Designing a minibinder against an RNA-binding S4 domain-containing protein

How does a small helical protein grip a surface crowded with arginines? This site on an RNA-binding S4 domain-containing protein from Actinomycetota mixes positive charges with acidic residues, nonpolar patches and a glycine-rich loop. Any polar group that a binder covers loses water and needs another partner.

The target sequence: MRVDVWLWAVRLAKSRSVATAWCRAGHVRVNGSRVKPASSVKVGDTVEFRTDRDRVVDVVALLPRRVGAPEAVKAYVDRSPAPLPREYVAPAGVRDRGTGRPTKRERRALDRLRGRD

The starting binder, 74 residues in three helices: EPELSREEYEEDKSAGLEAVDQFLAFEGMSDEAKAVFREMLLRKVRNARTEDQMAEALAEVFEEMNEFVREVNQ

Predicted structure:
């Protein structure tokens, strides 16, 4: 079964086009190898992908189409690394992160991107 | 290949914008970076009419984000 279709079918990707784009951009690995959108997955394969965190899942079932969340979660086992609790980062004063201001390196990179437009 | 319906187009665009925000937040990038790449996404998907064209446009955005993150972390 195509890996991009599977990611969409089990609701790990919100659309078929996004799943395909993740594969093309190198955000997806199957059994440790970068894949093409049309690359196959089978039951027992391990799929790694990066979105809002690093995710690692084992394929339990192949679904021919997208299903509801209760059924989707049964199609894989989530083996993703547990995120460390924030108390290890001294959470007593969580900084306000909503300012939107870039760092110096970020600003330079943004300026180069805009200059190429 | 059949053209995307309006609903499919809007769903793909919305999913792409969310993916931009999530990936850049995960990489620790600013809200300004998110705005820049959201705008790039809107431009690149404007003329996508098929699923393959949409996926290509989204992949170009994700590849640009990958390069940007590498440059910032350099």
């Amino acid at each position: 079964m195509r890996v991009d279709v599977w990611l969409w079918a089990v609701r790990l990707a919100k659309s078929r086009s996004v799943a395909t784009a993740w594969c093309r951009a190198g955000h997806v690995r199957v059994n440790g190898s970068r894949v093409k959108p049309a690359s196959s997955v089978k039951v027992g394969d391990t799929v790694e992908f990066r979105t809002d965190r690093d995710r690692v899942v084992d394929v339990v079932a192949l679904l021919p189409r997208r299903v509801g969340a209760p059924e989707a979660v049964k199609a894989y086992v989530d083996r993703s690394p547990a995120p460390l609790p924030r108390e290890y980062v001294a959470p007593a004063g969580v900084r306000d992160r909503g300012t939107g201001r870039p760092t110096k390196r970020e600003r330079r990179a943004l300026d180069r991107l805009r200059g190429r437009d | 290949e059949p053209e995307l319906s309006r609903e499919e187009y809007e769903e793909d665009k919305s999913a792409g914008l969310e993916a931009v925000d999530q990936f850049l937040a995960f990489e620790g990038m600013s809200d300004e970076a998110k705005a820049v790449f959201r705008e790039m996404l809107l431009r690149k998907v404007r003329n996508a009419r098929t699923e393959d064209q949409m996926a290509e446009a989204l992949a170009e955005v994700f590849e640009e984000m990958n390069e940007f993150v590498r440059e910032v972390n350099q």

All structures and outcomes here are computed predictions, untested by experiment. Each design is made from the best design so far and compared with it. Mutated residues always belong to the binder, and the residues they touch belong to the target.

The first design changes Glu11 to Gln and Glu67 to Gly. These glutamates, in the first and third helices, only graze Lys14 and Arg116 respectively. The pair makes for an essentially unchanged binder in the prediction. Gln11 still grazes Lys14 and Gly67 has no steady partner, suggesting that neither charge contributes much. The starting design stays.

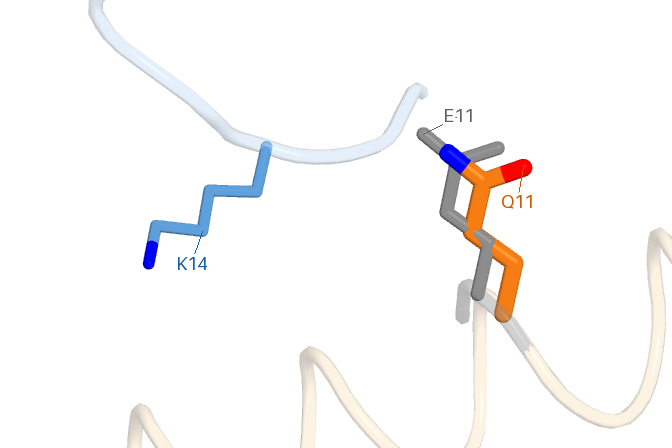
Glu11 to Gln beside target Lys14, with the old side chain gray, the new one orange and target residues blue. Each close-up shows one of several predicted models, with close polar atoms joined by dashes; the description keeps to bonds found in a majority of the models.

Next come Phe26 to Tyr and Glu67 to Asp. Phe26, in the first helix, rests against target Arg50, Asp52 and Arg53, while Glu67 grazes Arg116. The predicted call is enhanced binding. Tyr26 keeps the ring's contacts and hydrogen bonds to Asp54, binder Gln22 reaches Thr51, and Asp67 has no lasting contact. The hydroxyl is a plausible cause, though it is not tested alone. Both mutations are carried forward.

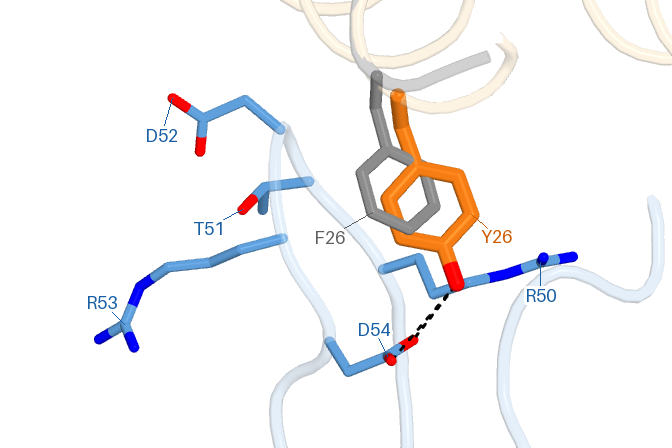
Phe26 to Tyr beside target Arg50 through Asp54.

Tyr26 to Phe is now paired with Asp31 to Glu. Tyr26 bonds to Asp54, and Asp31, opening the second helix, touches Gly100. With these mutations, the modelled binder appears to bind less tightly. Glu31 gains a backbone hydrogen bond to Gly100, but Phe26 loses Asp54, which again points to the hydroxyl.

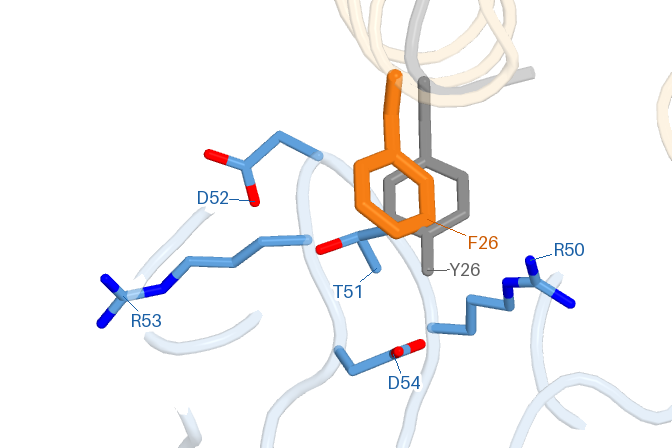
Tyr26 to Phe beside target Arg50 through Asp54.

Another design combines Asp12 to Ser, Glu18 to Asp, Asp31 to Phe and Leu58 to Asn. In the first helix, Asp12 hydrogen bonds to Ser15 and Ser17, and Glu18 pairs with Lys14. Asp31 touches Gly100, while Leu58, in the third helix, covers Ser17 and Val18. Incorporating the set is expected to reduce affinity greatly. Phe31 spreads along the loop and Asp18 keeps its salt bridge, but Ser12 loses Ser15 and Asn58 hardly reaches the target. A loosened grip around target Ser15 to Val18 may be responsible.

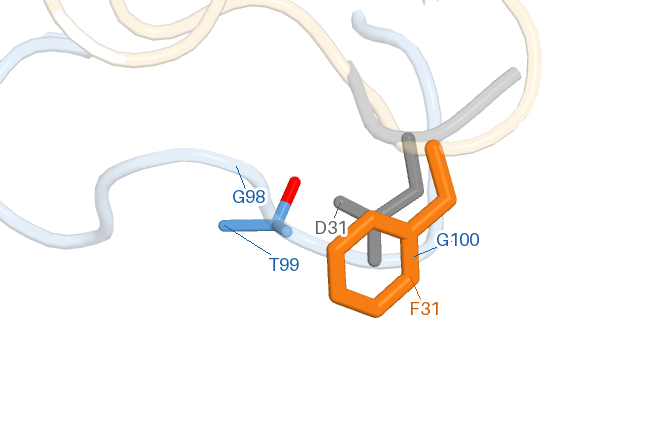
Asp31 to Phe beside target Gly98, Thr99 and Gly100.

Consider Phe23 to Tyr, Tyr26 to Phe, Leu58 to Lys and Ala59 to Gln. Phe23 touches His27, Tyr26 bonds to Asp54, Leu58 covers Ser17 and Val18, and Ala59 meets Ala21 and Arg24. The combination makes for a far worse predicted binder. It cannot be placed reliably on the target, so its contacts are unknown. Putting a charge beside nonpolar Val18 is one possible cost.

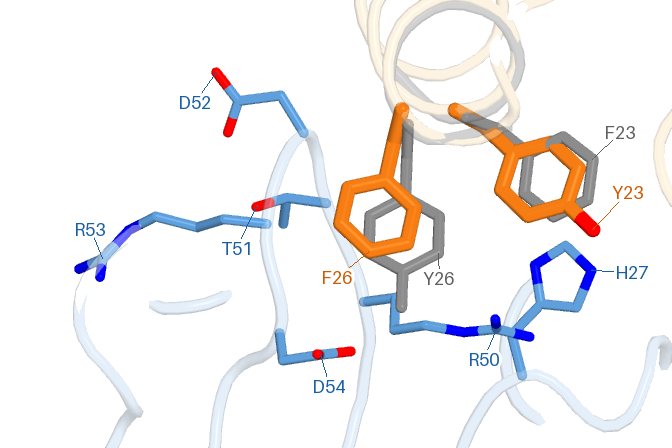
Tyr26 to Phe and Phe23 to Tyr, laid onto the earlier design's pose, beside target His27 and Arg50 through Asp54.

Asp31 to Tyr and Glu56 to Ser alter a residue touching Gly100 and a third-helix residue grazing Arg24. The predicted call is little change in binding. Tyr31 still touches Gly100 and Ser56 hydrogen bonds to Arg24, so a new hydrogen bond need not bring a gain. Neither mutation is kept.

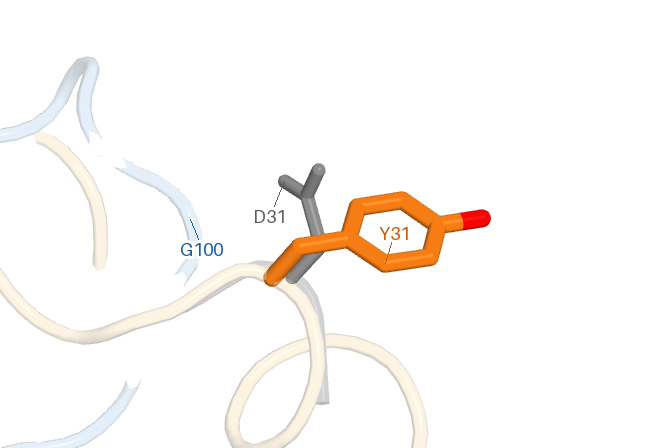
Asp31 to Tyr beside target Gly100.

Along the binder's third helix come Asp52 to Ser, Ala55 to Met, Phe62 to Met and Val72 to Leu. Binder Asp52 pairs with Arg24, Ala55 meets Ser17 and Thr20, Phe62 lies against Ala21, Trp22 and His27, and Val72 touches Arg105 and Glu106. With this set, the modelled binder appears to bind far less tightly. Ser52 loses the salt bridge, Met55 loses Ser17 and Met62 loses His27. These losses seem to outweigh gains such as Leu72's backbone hydrogen bond to Arg105.

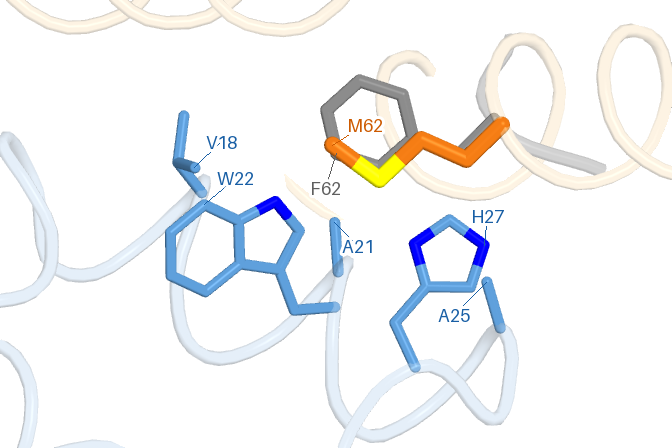
Phe62 to Met beside target Val18, Ala21, Trp22, Ala25 and His27.

Tyr26 to Phe returns alongside Met29 to Phe. Tyr26 bonds to Asp54, and Met29, in the loop after the first helix, touches Glu106. Incorporating both is predicted to reduce affinity. Phe29 still meets Glu106, and Phe26 retains its neighbours without the hydrogen bond. Merely touching Asp54 may not be enough.

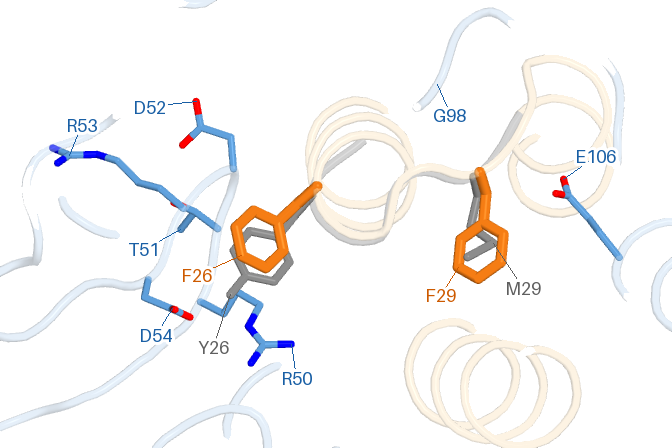
Tyr26 to Phe and Met29 to Phe beside target Arg50 through Asp54, Gly98 and Glu106.

Ala15 to Leu and Ala33 to Ser enlarge residues in the first two helices. Ala15 skims Lys14, Ser15 and Val18, and Ala33 skims Glu106 and Leu110. The pair makes for a comparable predicted binder. Leu15 settles against Lys14 and Ser33 hydrogen bonds to Glu106, but binder Glu18, Gln22 and Tyr26 lose some packing. Gains and losses may cancel, and the pair is dropped.

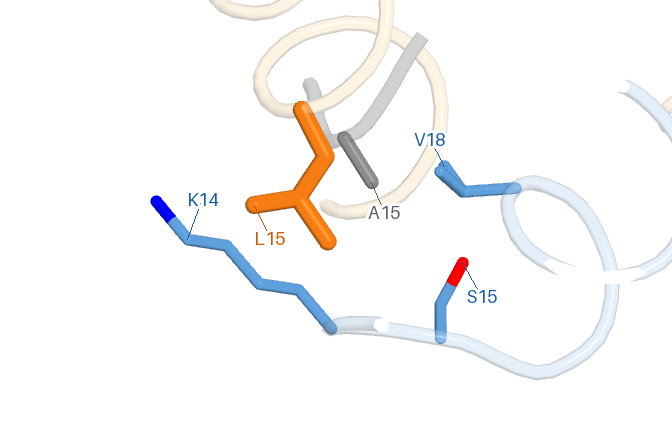
Ala15 to Leu beside target Lys14, Ser15 and Val18.

Now take Ser30 to Ile and Glu32 to Asp. Ser30, in the loop, touches Arg101 and Pro102 and hydrogen bonds to Glu106 through both backbone and side chain. Glu32 touches Leu110 and forms a salt bridge with Arg114. The predicted call is reduced binding. Ile30 loses those hydrogen bonds, and Asp32 scarcely reaches its partners. The missing hydroxyl, the shorter acid or both could be responsible.

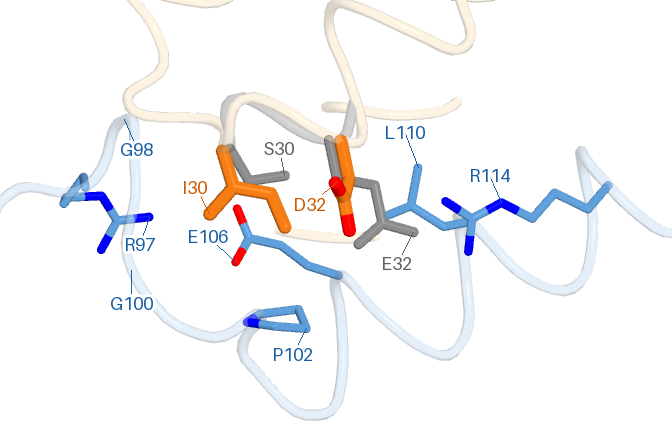
Ser30 to Ile and Glu32 to Asp with target residues including Pro102, Glu106, Leu110 and Arg114.

The next design carries Asp12 to Glu, Phe23 to Tyr, Val36 to Phe and Ala59 to Val. Asp12 bonds to Ser15 and Ser17, Phe23 touches His27, Val36 in the second helix meets Leu110, and Ala59 meets Ala21 and Arg24. With these mutations, the modelled binder appears to bind more tightly. Glu12, Tyr23 and Val59 keep the same partners, while Phe36 extends across Leu110, Leu113 and Arg114. Binder Glu56 also gains a salt bridge to Arg24. Fuller coverage of the leucines may help, but no mutation is isolated. All four are carried forward.

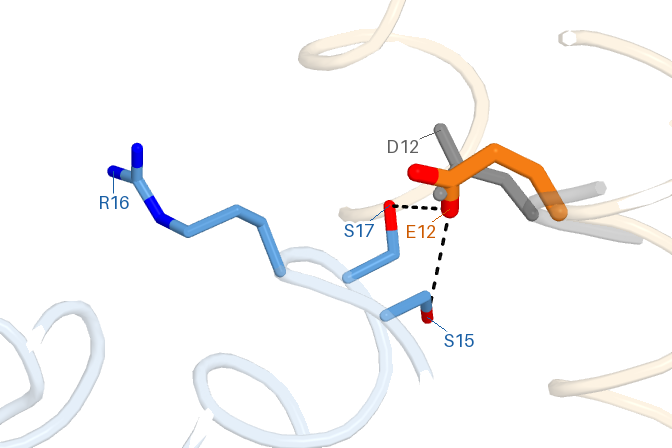
Asp12 to Glu beside target Ser15, Arg16 and Ser17.

Phe37 to Met and Phe68 to Ala replace rings in the second and third helices. Phe37 touches Leu113, and Phe68 lies across Glu106, Ala109, Leu110 and Leu113. Incorporating the pair is expected to reduce affinity. Both replacements make only glancing contact, probably leaving this nonpolar patch poorly covered.

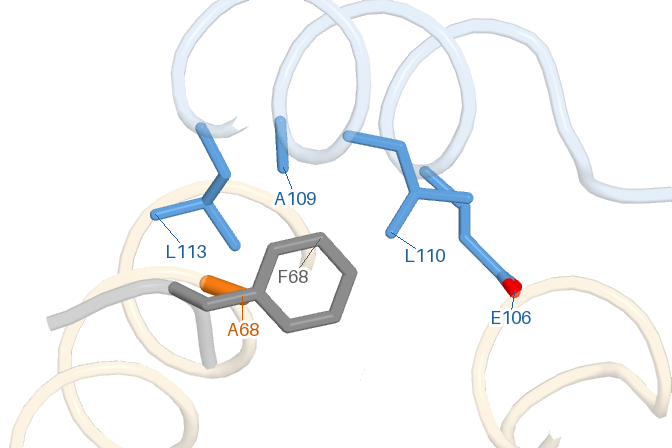
Phe68 to Ala beside target Glu106, Ala109, Leu110 and Leu113.

Ala25 to Ser comes with Asp31 to Glu. Binder Ala25, in the first helix, grazes target Asp52, while Asp31 shares a backbone hydrogen bond with Gly100. The pair makes for an essentially unchanged predicted binder. Ser25 remains marginal, and Glu31 touches Gly100 without that bond, which therefore seems dispensable. Neither mutation is kept.

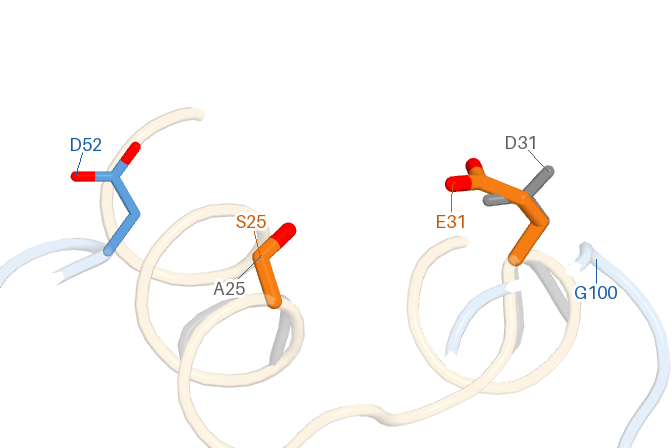
Asp31 to Glu and Ala25 to Ser beside target Gly100 and Asp52.

Asp31 to Leu and Glu63 to Asp follow. Asp31 bonds to Gly100, whereas Glu63, in the third helix, has no steady partner. The predicted call is no appreciable effect on binding. Leu31 touches Gly100 without the bond and Asp63 stays unengaged, suggesting that both positions are permissive. The best design so far stands.

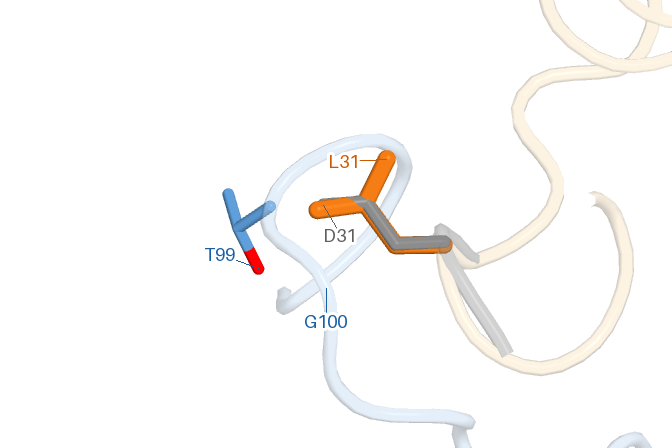
Asp31 to Leu beside target Thr99 and Gly100.

Gly28 to Asn and Gln74 to Glu alter loop residues whose backbones hydrogen bond to Gly98 and Arg105 respectively. With both, the modelled binder appears to bind about as tightly. Those bonds disappear, while binder Asp31 and Glu32 gain packing against Thr99 and Arg114, perhaps compensating. The pair is set aside.

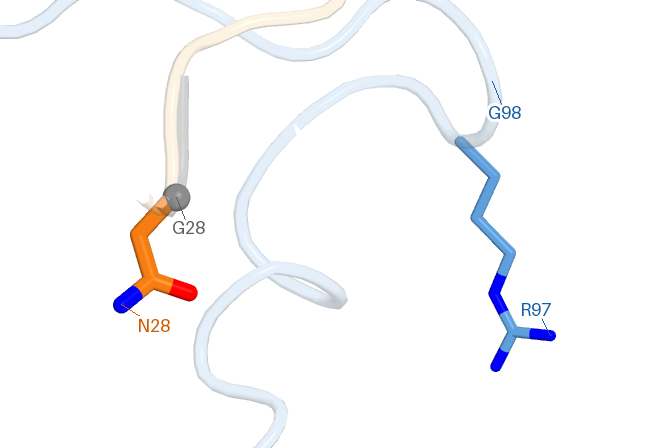
Gly28 to Asn beside target Arg97 and Gly98.

Another design joins Ala25 to Glu, Glu32 to Arg, Ala55 to Leu and Leu58 to Lys. Binder Ala25 grazes target Asp52, Glu32 pairs with Arg107 and Arg114, Ala55 meets Ser17 and Thr20, and Leu58 covers Val18 and Ala21. The set makes for a far worse predicted binder. No dependable arrangement of the complex emerges. Arg32 facing other arginines, Lys58 facing nonpolar residues and crowding by Leu55 are all possible causes.

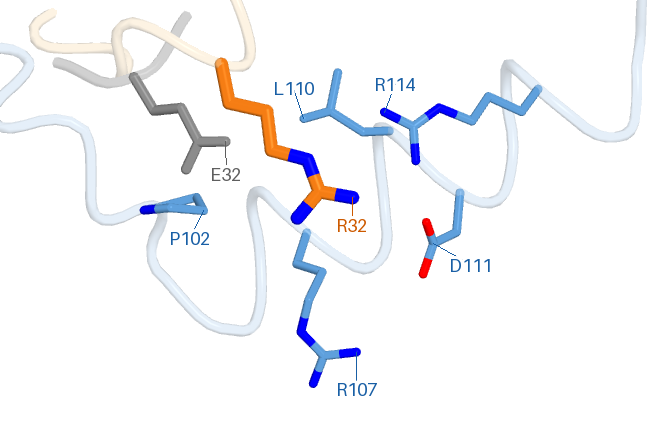
Glu32 to Arg with target Pro102, Arg107, Leu110, Asp111 and Arg114.

Leu58 to Lys is then paired with Glu71 to Met. Leu58 covers Val18 and Ala21, and Glu71, late in the third helix, touches Ala109 and pairs with Arg112. Incorporating both is predicted to reduce affinity. Lys58 hydrogen bonds to Ser17 but loses Ala21, and Met71 loses the salt bridge. Either a charge beside Val18 or the broken ion pair could explain the decline.

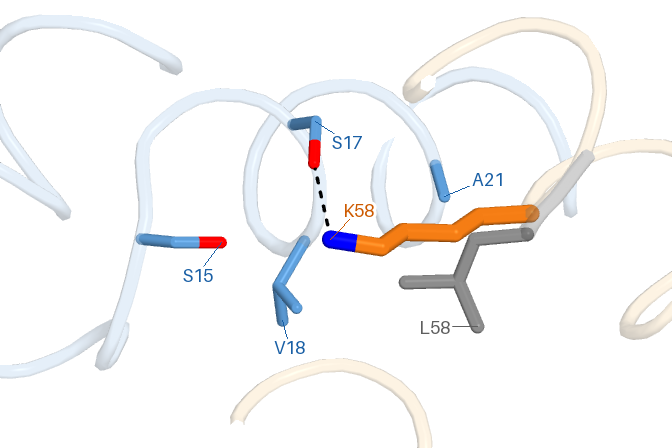
Leu58 to Lys beside target Ser15, Ser17, Val18 and Ala21.

Phe62 to Tyr and Asn66 to Glu sit one helical turn apart. Phe62 lies against target Trp22, Ala25 and His27, and Asn66 hydrogen bonds to target His27 and the backbone of Ala25. The predicted call is enhanced binding. Tyr62 keeps the packing and adds a hydrogen bond to Trp22, while Glu66 retains only His27. Binder Glu51 also gains a salt bridge to Arg16. The hydroxyl may help, as may extra negative charge near a basic surface. Both mutations are carried forward.

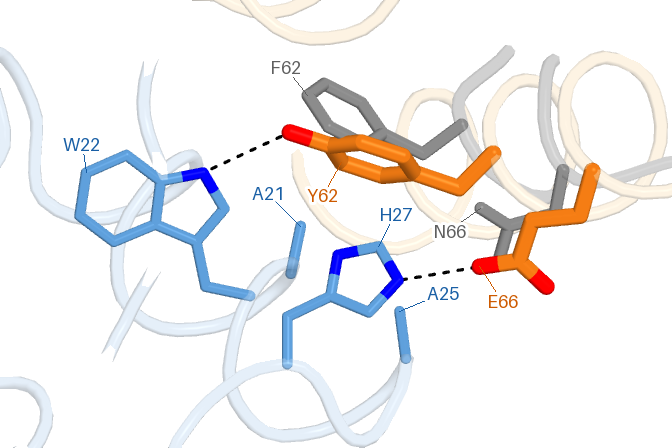
Phe62 to Tyr and Asn66 to Glu beside target Ala21, Trp22, Ala25 and His27.

Next are Phe68 to Ile and Val72 to Lys. Phe68 spans Glu106, Ala109, Leu110 and Leu113, and Val72 touches Arg105 and Glu106. With this pair, the modelled binder appears to bind less tightly. Ile68 keeps only Ala109 and Leu110, and Lys72 makes faint contact. Isoleucine probably covers too little surface, and lysine may be unwelcome beside Arg105.

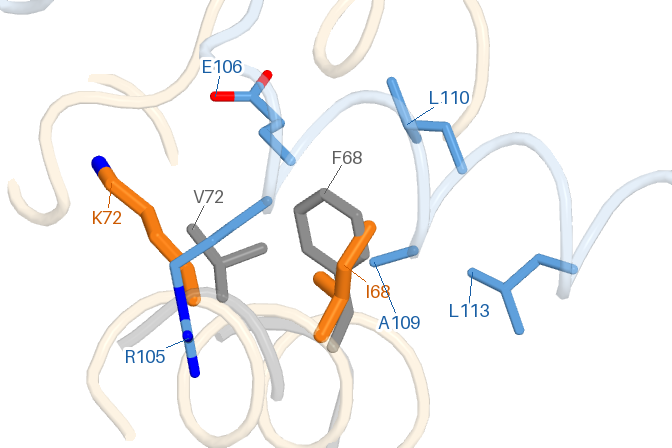
Phe68 to Ile and Val72 to Lys beside target Arg105, Glu106, Ala109, Leu110 and Leu113.

The best design overall is the one that introduces Tyr62 and Glu66, having inherited Glu12, Tyr23, Tyr26, Phe36, Val59 and Asp67. It is predicted to bind far better than the starting design, with a confidently modelled interface.

Its sequence: EPELSREEYEEEKSAGLEAVDQYLAYEGMSDEAKAFFREMLLRKVRNARTEDQMAEALVEVYEEMEDFVREVNQ

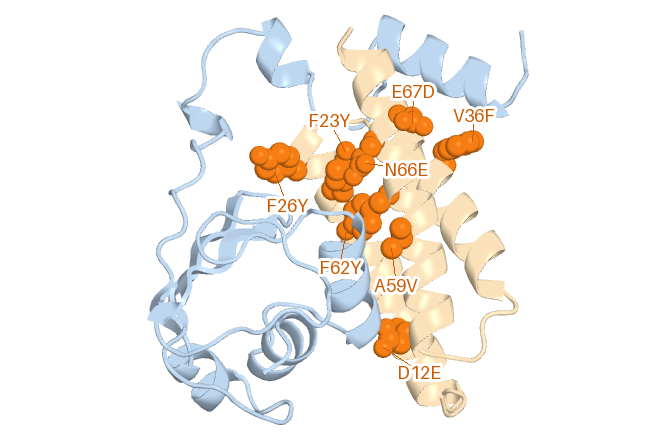
The whole final complex, with the target pale blue, the binder pale orange and side chains that differ from the start as orange spheres.

The predictions favor broad nonpolar coverage bordered by polar partners, although every mutation comes with others and individual roles remain inferences. Aromatic rings at binder positions 36, 37 and 68 cover the patch around target Leu110 and Leu113. Leucine at 58, with compact residues at 55 and 59, suits the surface around target Val18 and Ala21. Tyrosines at 26 and 62 combine ring packing with hydrogen bonds to target Asp54 and Trp22.

Around these, the favored binder has acids at 18, 32, 51, 52, 56 and 71 facing the target's lysine and arginines, an acid at 12 for target Ser15 and Ser17, and serine at 30 for target Glu106. Position 31 tolerates varied side chains. The predictions argue against shrinking the aromatic residues, removing the hydroxyls at 26 and 30, putting a polar or charged residue at 58, and shortening or reversing the acid at 32.